# Fitting a minibinder to a bacterial L,D-transpeptidase domain

The surface covered by this 63-residue minibinder lay on a bacterial protein containing an L,D-transpeptidase catalytic domain. It consisted mostly of loops, with neighboring strands and a little helix, and mixed nonpolar side chains with arginines. All structures and outcomes described here were computed, and none was tested in the laboratory.

Target sequence: MAAAEPSTPSTGWLEQVVSAALGREPQGWSRPVLVVRVDEQRLYVWEDGRVVETFPVSTAARGTGNRDGSLQTPLGLHRVARRIGDGVPCGTIFRGRVPTGTVARILQDPGASSALDAITSRILWLEGLEPGLNRGGEVDSFSRYIYLHGTDEEGRIGTPASHGCIRLRNQDMITLFARVPLNSLVSIVEISR

Starting binder sequence: RRRRDRDRDYQEYVMSELSPEGREAFQKLQRMFANGEGESPEFQRLSREFEAFVRELDKREPH

Predicted starting complex, target first:
Amino acid sequence: MAAAEPSTPSTGWLEQVVSAALGREPQGWSRPVLVVRVDEQRLYVWEDGRVVETFPVSTAARGTGNRDGSLQTPLGLHRVARRIGDGVPCGTIFRGRVPTGTVARILQDPGASSALDAITSRILWLEGLEPGLNRGGEVDSFSRYIYLHGTDEEGRIGTPASHGCIRLRNQDMITLFARVPLNSLVSIVEISR
Amino acid sequence: RRRRDRDRDYQEYVMSELSPEGREAFQKLQRMFANGEGESPEFQRLSREFEAFVRELDKREPH
């Protein structure tokens, strides 16, 4: 029993983003379609014509940008190219995309930062699908190691505080990971008011 | 042919490519991290070396 959202007046933009993504005819894509709206610091899960879930996120402190070394979150259409960390305990720290066996101390205070800047719980590694924008050369999201992942700085979720990746609270990242197969589409957009 | 590896767990792939010396280094990182040494200069150096290895390994797998 889903409550109807009579006041989802802003979903028209989301339908346009999803339609544009599917209009690019990416081969072998899998549902759901994920949309990261950078200006909202929110990730939308779109499946079967509707939003089935949303999560707050934290994207790059330096804003959006696609160049290698910019420390900015890249825009455009991506796919989930790798899924890493299935089955590890919530909060497990990764180094070099390998789980360390250690669970992070999670910082819940919005003002707290971690010297570790840990990647935790799960990793969804993104590949750009738009040559010249987020694929190839100096603008290649995959080679920049752009992920969706958990963080030990949960208190900062909802504000731009990463170095390029899209960060989620650990339980949210585990929930998302469970729903998102290889080749799910991920559109990263910034929409001004 | 080499496409069969893209269905493997990435973690297992990385671990299978480590030399015995690399595996020992990673185990040392794990122990140091578990012992609260994750911000020590030695840990940071070893961690950077491990990450550099994985980045070089990534160049072998087309996407």

At the start, binder helix 2 lay against target Ile84, Trp125 and the stretch from Arg97 to Pro99. Helix 3 reached a patch around target Thr100 and Leu116, while helix 4 ran past target Arg95 to Val98 and on to Tyr145. Each variant was made from the best design so far, called the working design, and compared with it. All mutations were in the binder.

## The end of helix 4 and the Leu116 patch

The first variant was D58E+P62K. Binder Asp58, in helix 4, formed a salt bridge with target Arg97 and a hydrogen bond with Tyr145, while Pro62, in the binder's tail, grazed target Arg82. The variant scored below the starting design and was set aside. It could not be placed reliably on the target. Glutamate kept the charge but added a methylene, which may have spoiled the polar geometry, although replacing the rigid proline could also have mattered.

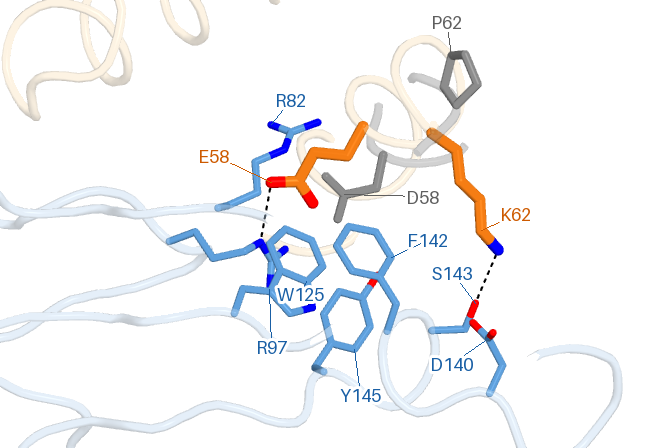
D58E+P62K near target Arg82, Arg97 and Tyr145, with old side chains in gray, new ones in orange and target residues in blue. Each close-up shows one of several predicted models, with close polar atoms joined by dashes; some don't hold up in repeat predictions, and the text doesn't count them.

F33L changed a helix 3 residue that rested against target Ile93, Thr100, Thr102 and Leu116. This mutation was expected to enhance affinity greatly, and the variant became the working design. Leu33 kept the same partners, while binder Phe26 gained contact with target Thr100 and binder Phe43 with target Leu116. The smaller, branched side chain probably let the surrounding binder surface settle closer to the target.

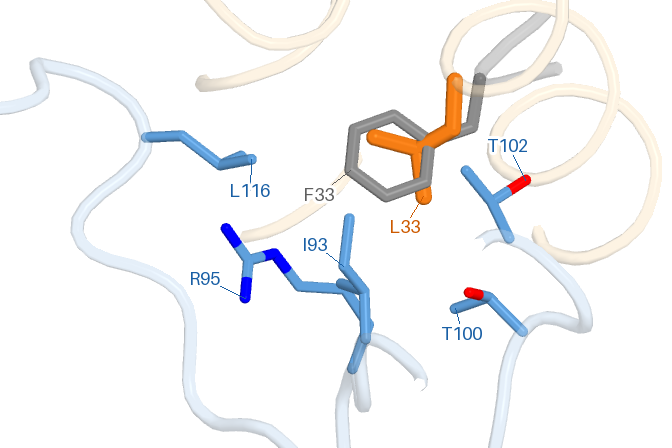
F33L among target Ile93, Thr100, Thr102 and Leu116.

D58Q altered the aspartate that linked target Arg97 and Tyr145, this time alone. The variant underperformed badly in silico and was discarded. No dependable binding arrangement emerged. Glutamine can form hydrogen bonds, but it is neutral and longer than aspartate. Taken with the glutamate variant, this suggested a need for a short, negatively charged side chain.

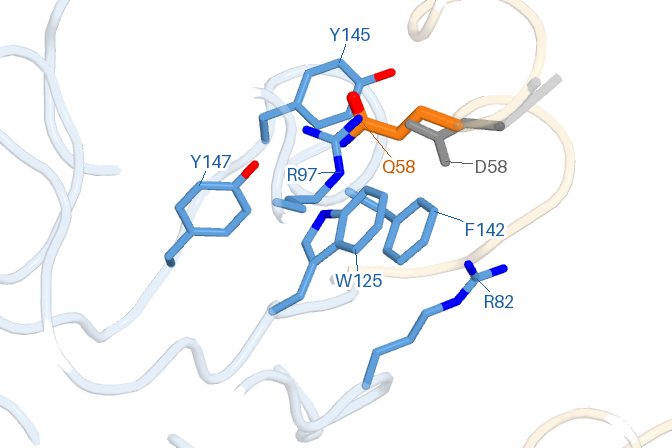
D58Q near target Arg97 and Tyr145, with the variant laid onto the earlier design's pose.

## Around Val98 and at the binder's termini

In helix 2, V14A shortened a side chain that lay against target Val98. The variant scored far below the working design and was not kept. Its position on the target became uncertain. Removing two methyl groups probably left a gap in the nonpolar cover over Val98, and may also have loosened the binder's own helix packing.

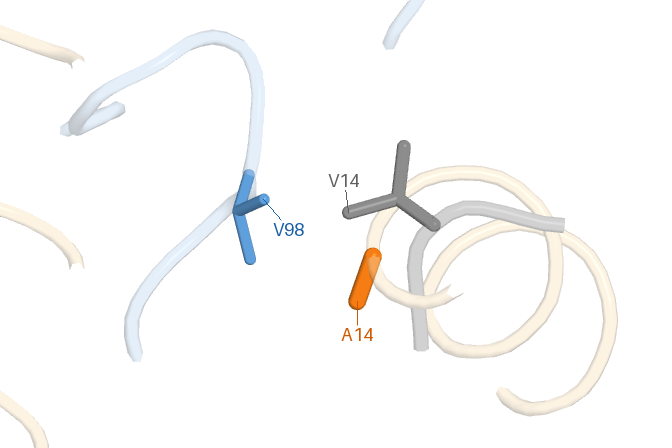
V14A beside target Val98.

E39D+F50T combined a loop position with one in helix 4. Binder Glu39 touched target Ala115, and the ring of Phe50 lay across target Arg95, Gly96 and Val98. The pair was expected to reduce affinity sharply and was dropped. The variant had no well-defined placement. Loss of the ring was the likelier cause, since glycine leaves backbone exposed for a flat side chain to cover and threonine is too small for that role. The two mutations were not separated here, however.

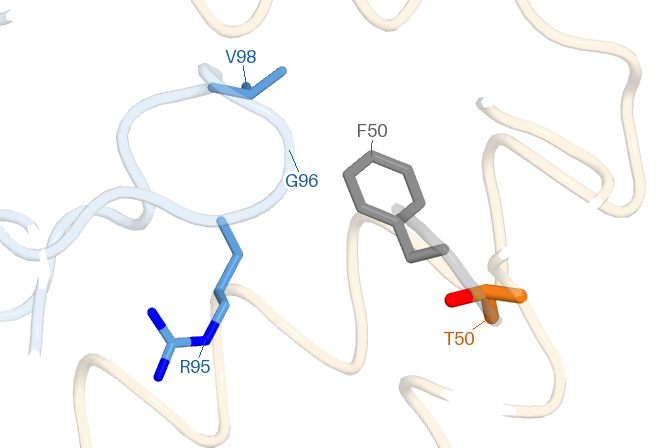
F50T opposite target Arg95, Gly96 and Val98, with the variant laid onto the earlier design's pose.

In R3S+Q11E, binder Arg3 of helix 1 had no lasting target contact, whereas Gln11 of helix 2 rested on target Pro99. This variant fell far below the working design in silico and went no further. The modelled complex was too uncertain to show new contacts. A carboxylate beside a nonpolar proline would be costly to strip of water, so Q11E was a plausible cause, though an effect of R3S could not be excluded.

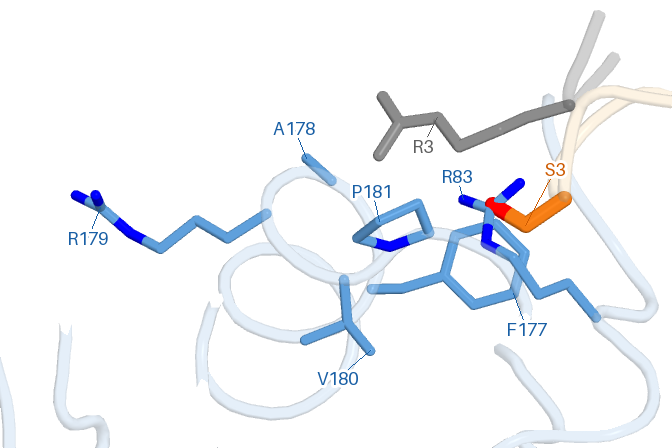
R3S with target Arg83 and Phe177 to Pro181, the variant laid onto the earlier design's pose.

R3K+H63E changed both ends of the binder. Arg3 had no regular partner, and the terminal His63 leaned against target Phe142. The variant scored about level with the working design, which stayed in place. Neither Lys3 nor Glu63 held a persistent target contact, suggesting that the histidine's contact with Phe142 contributed little.

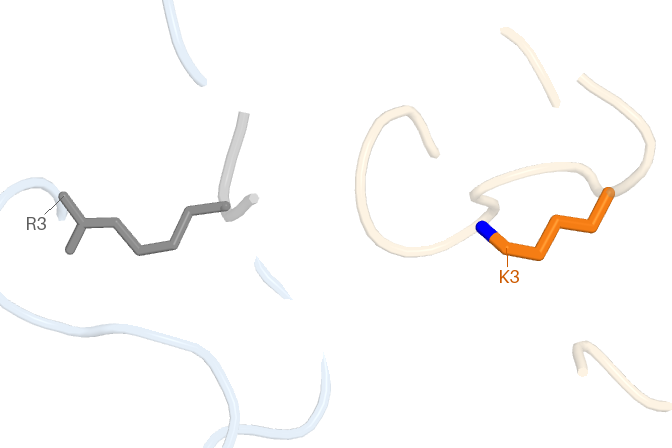
R3K, with the old binder laid onto the new pose and no target residue close enough to be drawn.

Q11A+E39D replaced the glutamine against target Pro99 and the glutamate against target Ala115. The variant outperformed the working design in silico, and both mutations were carried forward. Ala11 now met target Val98, Asp39 only brushed Ala115, and binder Phe26 lost its contact with target Thr100. A small nonpolar residue that favors helices may have suited position 11, but neither mutation could be credited alone. The presence of Asp39 in this variant also pointed to F50T as the cause of the earlier setback.

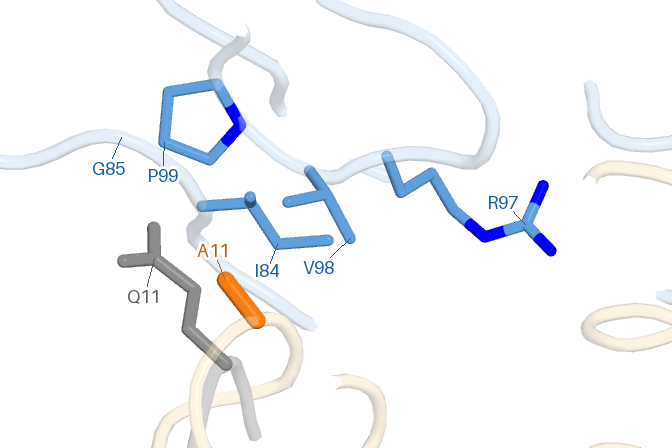
Q11A near target Ile84, Val98 and Pro99.

L29M+F50G involved binder Leu29 of helix 3, which lightly touched target Arg95, and again the ring covering Arg95, Gly96 and Val98. A large reduction in affinity was expected, so the working design was retained. No trustworthy complex was obtained. Glycine removed the whole side chain and tends to destabilize helices. Although Met29 might have contributed, both variants lacking the ring at position 50 had now fared very poorly.

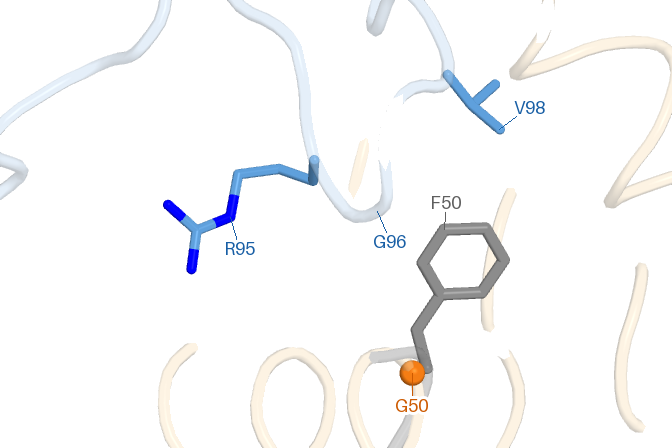
F50G opposite target Arg95, Gly96 and Val98, with the variant laid onto the earlier design's pose.

## The target's arginines and the interface rim

A11V+S47D changed the alanine against target Val98 and a helix 4 serine that was hydrogen-bonded to target Arg95. The variant scored above the working design and replaced it. Val11 reached both Val98 and Pro99, and Asp47 formed a salt bridge with Arg95. Binder Glu51, itself unchanged, gained a salt bridge with target Arg97. Fuller nonpolar packing and better charge pairing were both reasonable explanations, and their shares remained unknown.

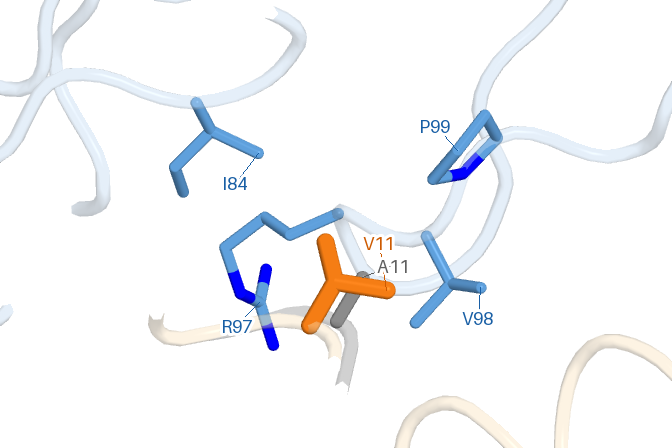
A11V near target Ile84, Arg97, Val98 and Pro99.

In R4Y+E61D, binder Arg4 of helix 1 had no consistent target partner, and Glu61 in the tail made only glancing contact with target Arg82. Predicted affinity was essentially unchanged, and neither mutation was adopted. Tyr4 nevertheless lay against Arg82, and Asp61 formed a salt bridge with it. Such contacts at an exposed edge may gain little, because they compete with water and restrict mobile chain ends.

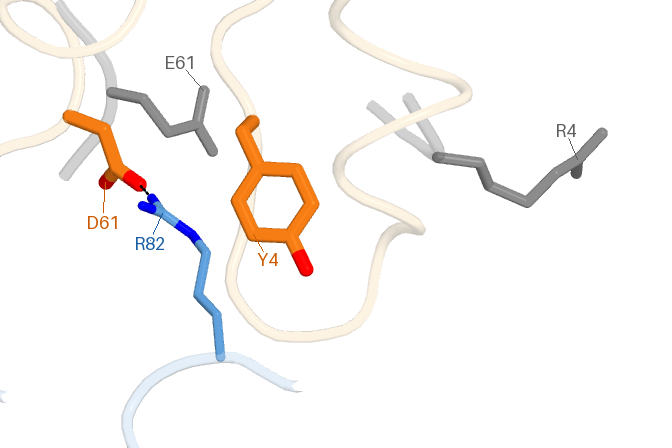
R4Y+E61D around target Arg82.

E61D+P62R altered adjacent tail residues that each skimmed target Arg82. The variant performed much like the working design in silico and was not taken up. This time Asp61 had no stable target contact, while Arg62 just reached target Phe142 and Ser143. The salt bridge from Asp61 had not recurred, consistent with a loosely held tail.

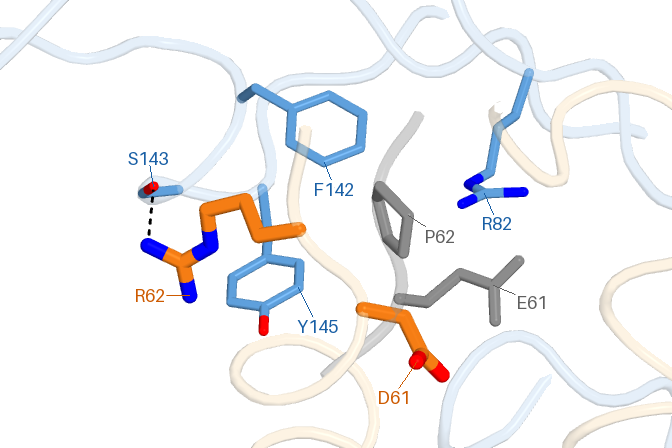
E61D+P62R near target Arg82, Phe142 and Ser143.

Y10A+D58N changed two residues that shared target Arg97. Binder Tyr10, in helix 2, hydrogen-bonded to it and lay against Arg82, Ile84, Arg97 and Trp125. Asp58 made its salt bridge to Arg97 and both touched and hydrogen-bonded to Tyr145. The variant scored far below the working design and was rejected. Ala10 retained only Ile84, and Asn58 made faint contact with Arg97, Trp125 and Tyr145. Losing the aromatic cover and the polar bonds together probably explained the decline, but the cost of each mutation was not isolated.

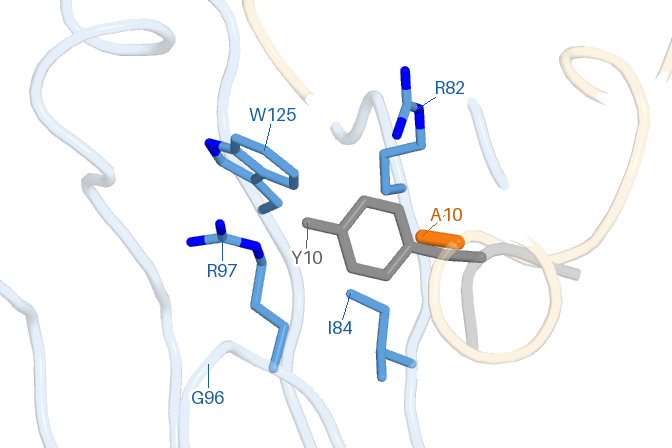
Y10A near target Arg82, Ile84, Arg97 and Trp125.

R4Y+F50Y replaced binder Arg4, still without a regular partner, and added a hydroxyl to the ring over target Arg95, Gly96 and Val98. The variant scored on a par with the working design, which was kept. Tyr4 found no lasting contact. Tyr50 still covered Arg95 and Gly96 and hydrogen-bonded to the Arg95 backbone, but no longer met Val98. Set beside the threonine and glycine variants, this suggested that a large ring mattered more than the hydroxyl.

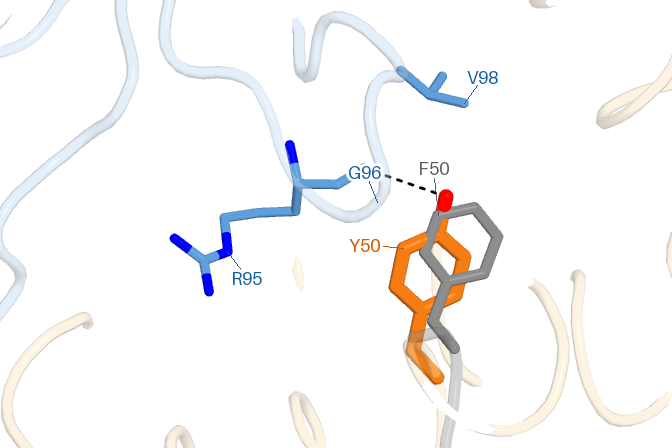
F50Y against target Arg95, Gly96 and Val98.

D39W placed a bulky aromatic residue in the binder loop, where aspartate only brushed target Ala115. No appreciable change in affinity was expected, and Asp39 stayed. Trp39 touched Ala115 just as lightly, so the extra bulk apparently found no pocket to fill.

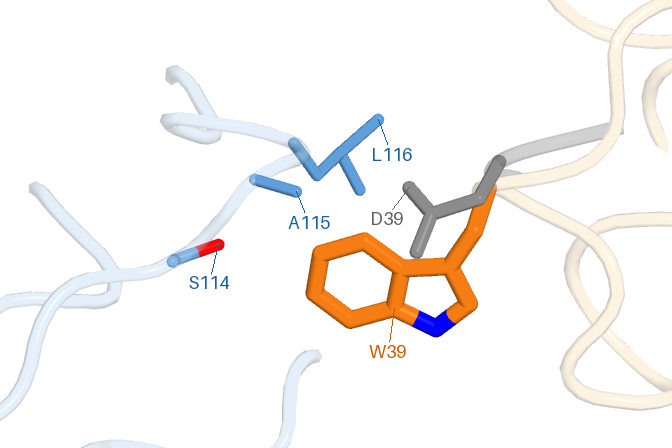
D39W near target Ser114, Ala115 and Leu116.

## The interface as a whole

The best design overall was the one obtained with A11V+S47D. Relative to the start it carried Q11V+F33L+E39D+S47D, scored far above the starting design and had a confidently predicted interface.

Final binder sequence: RRRRDRDRDYVEYVMSELSPEGREAFQKLQRMLANGEGDSPEFQRLDREFEAFVRELDKREPH

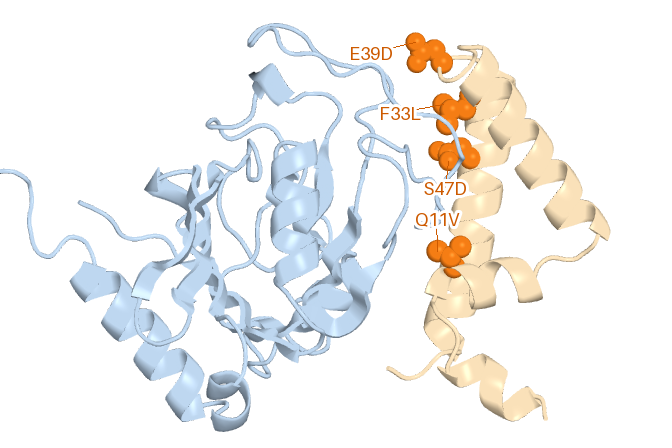
The whole final complex, with the target in pale blue, the binder in pale orange and side chains that differ from the start as orange spheres.

The predictions favored nonpolar cover around target Val98, supplied by binder Val11, Val14, Met15 and Phe26, with an aromatic ring, phenylalanine or tyrosine, at position 50 over target Arg95 and Gly96. At binder position 33 they clearly preferred leucine to phenylalanine against target Ile93, Thr100, Thr102 and Leu116. Binder Gln30 also hydrogen-bonded to the Thr100 backbone, though it was never varied.

They also favored acidic residues along helix 4, with binder Asp47 facing target Arg95, and Glu51 and Asp58 facing Arg97. Support was strongest for Asp58, which also engaged target Tyr145. Binder Tyr10 appeared worth keeping over target Ile84, Arg97 and Trp125, although it was only changed together with Asp58.

The changes to avoid, by these predictions, were shrinking binder Val14, removing the ring at position 50, lengthening or neutralizing Asp58 and, less certainly, placing an acid at position 11. Extra contacts from the binder's termini, or more bulk at loop position 39, brought no computed gain.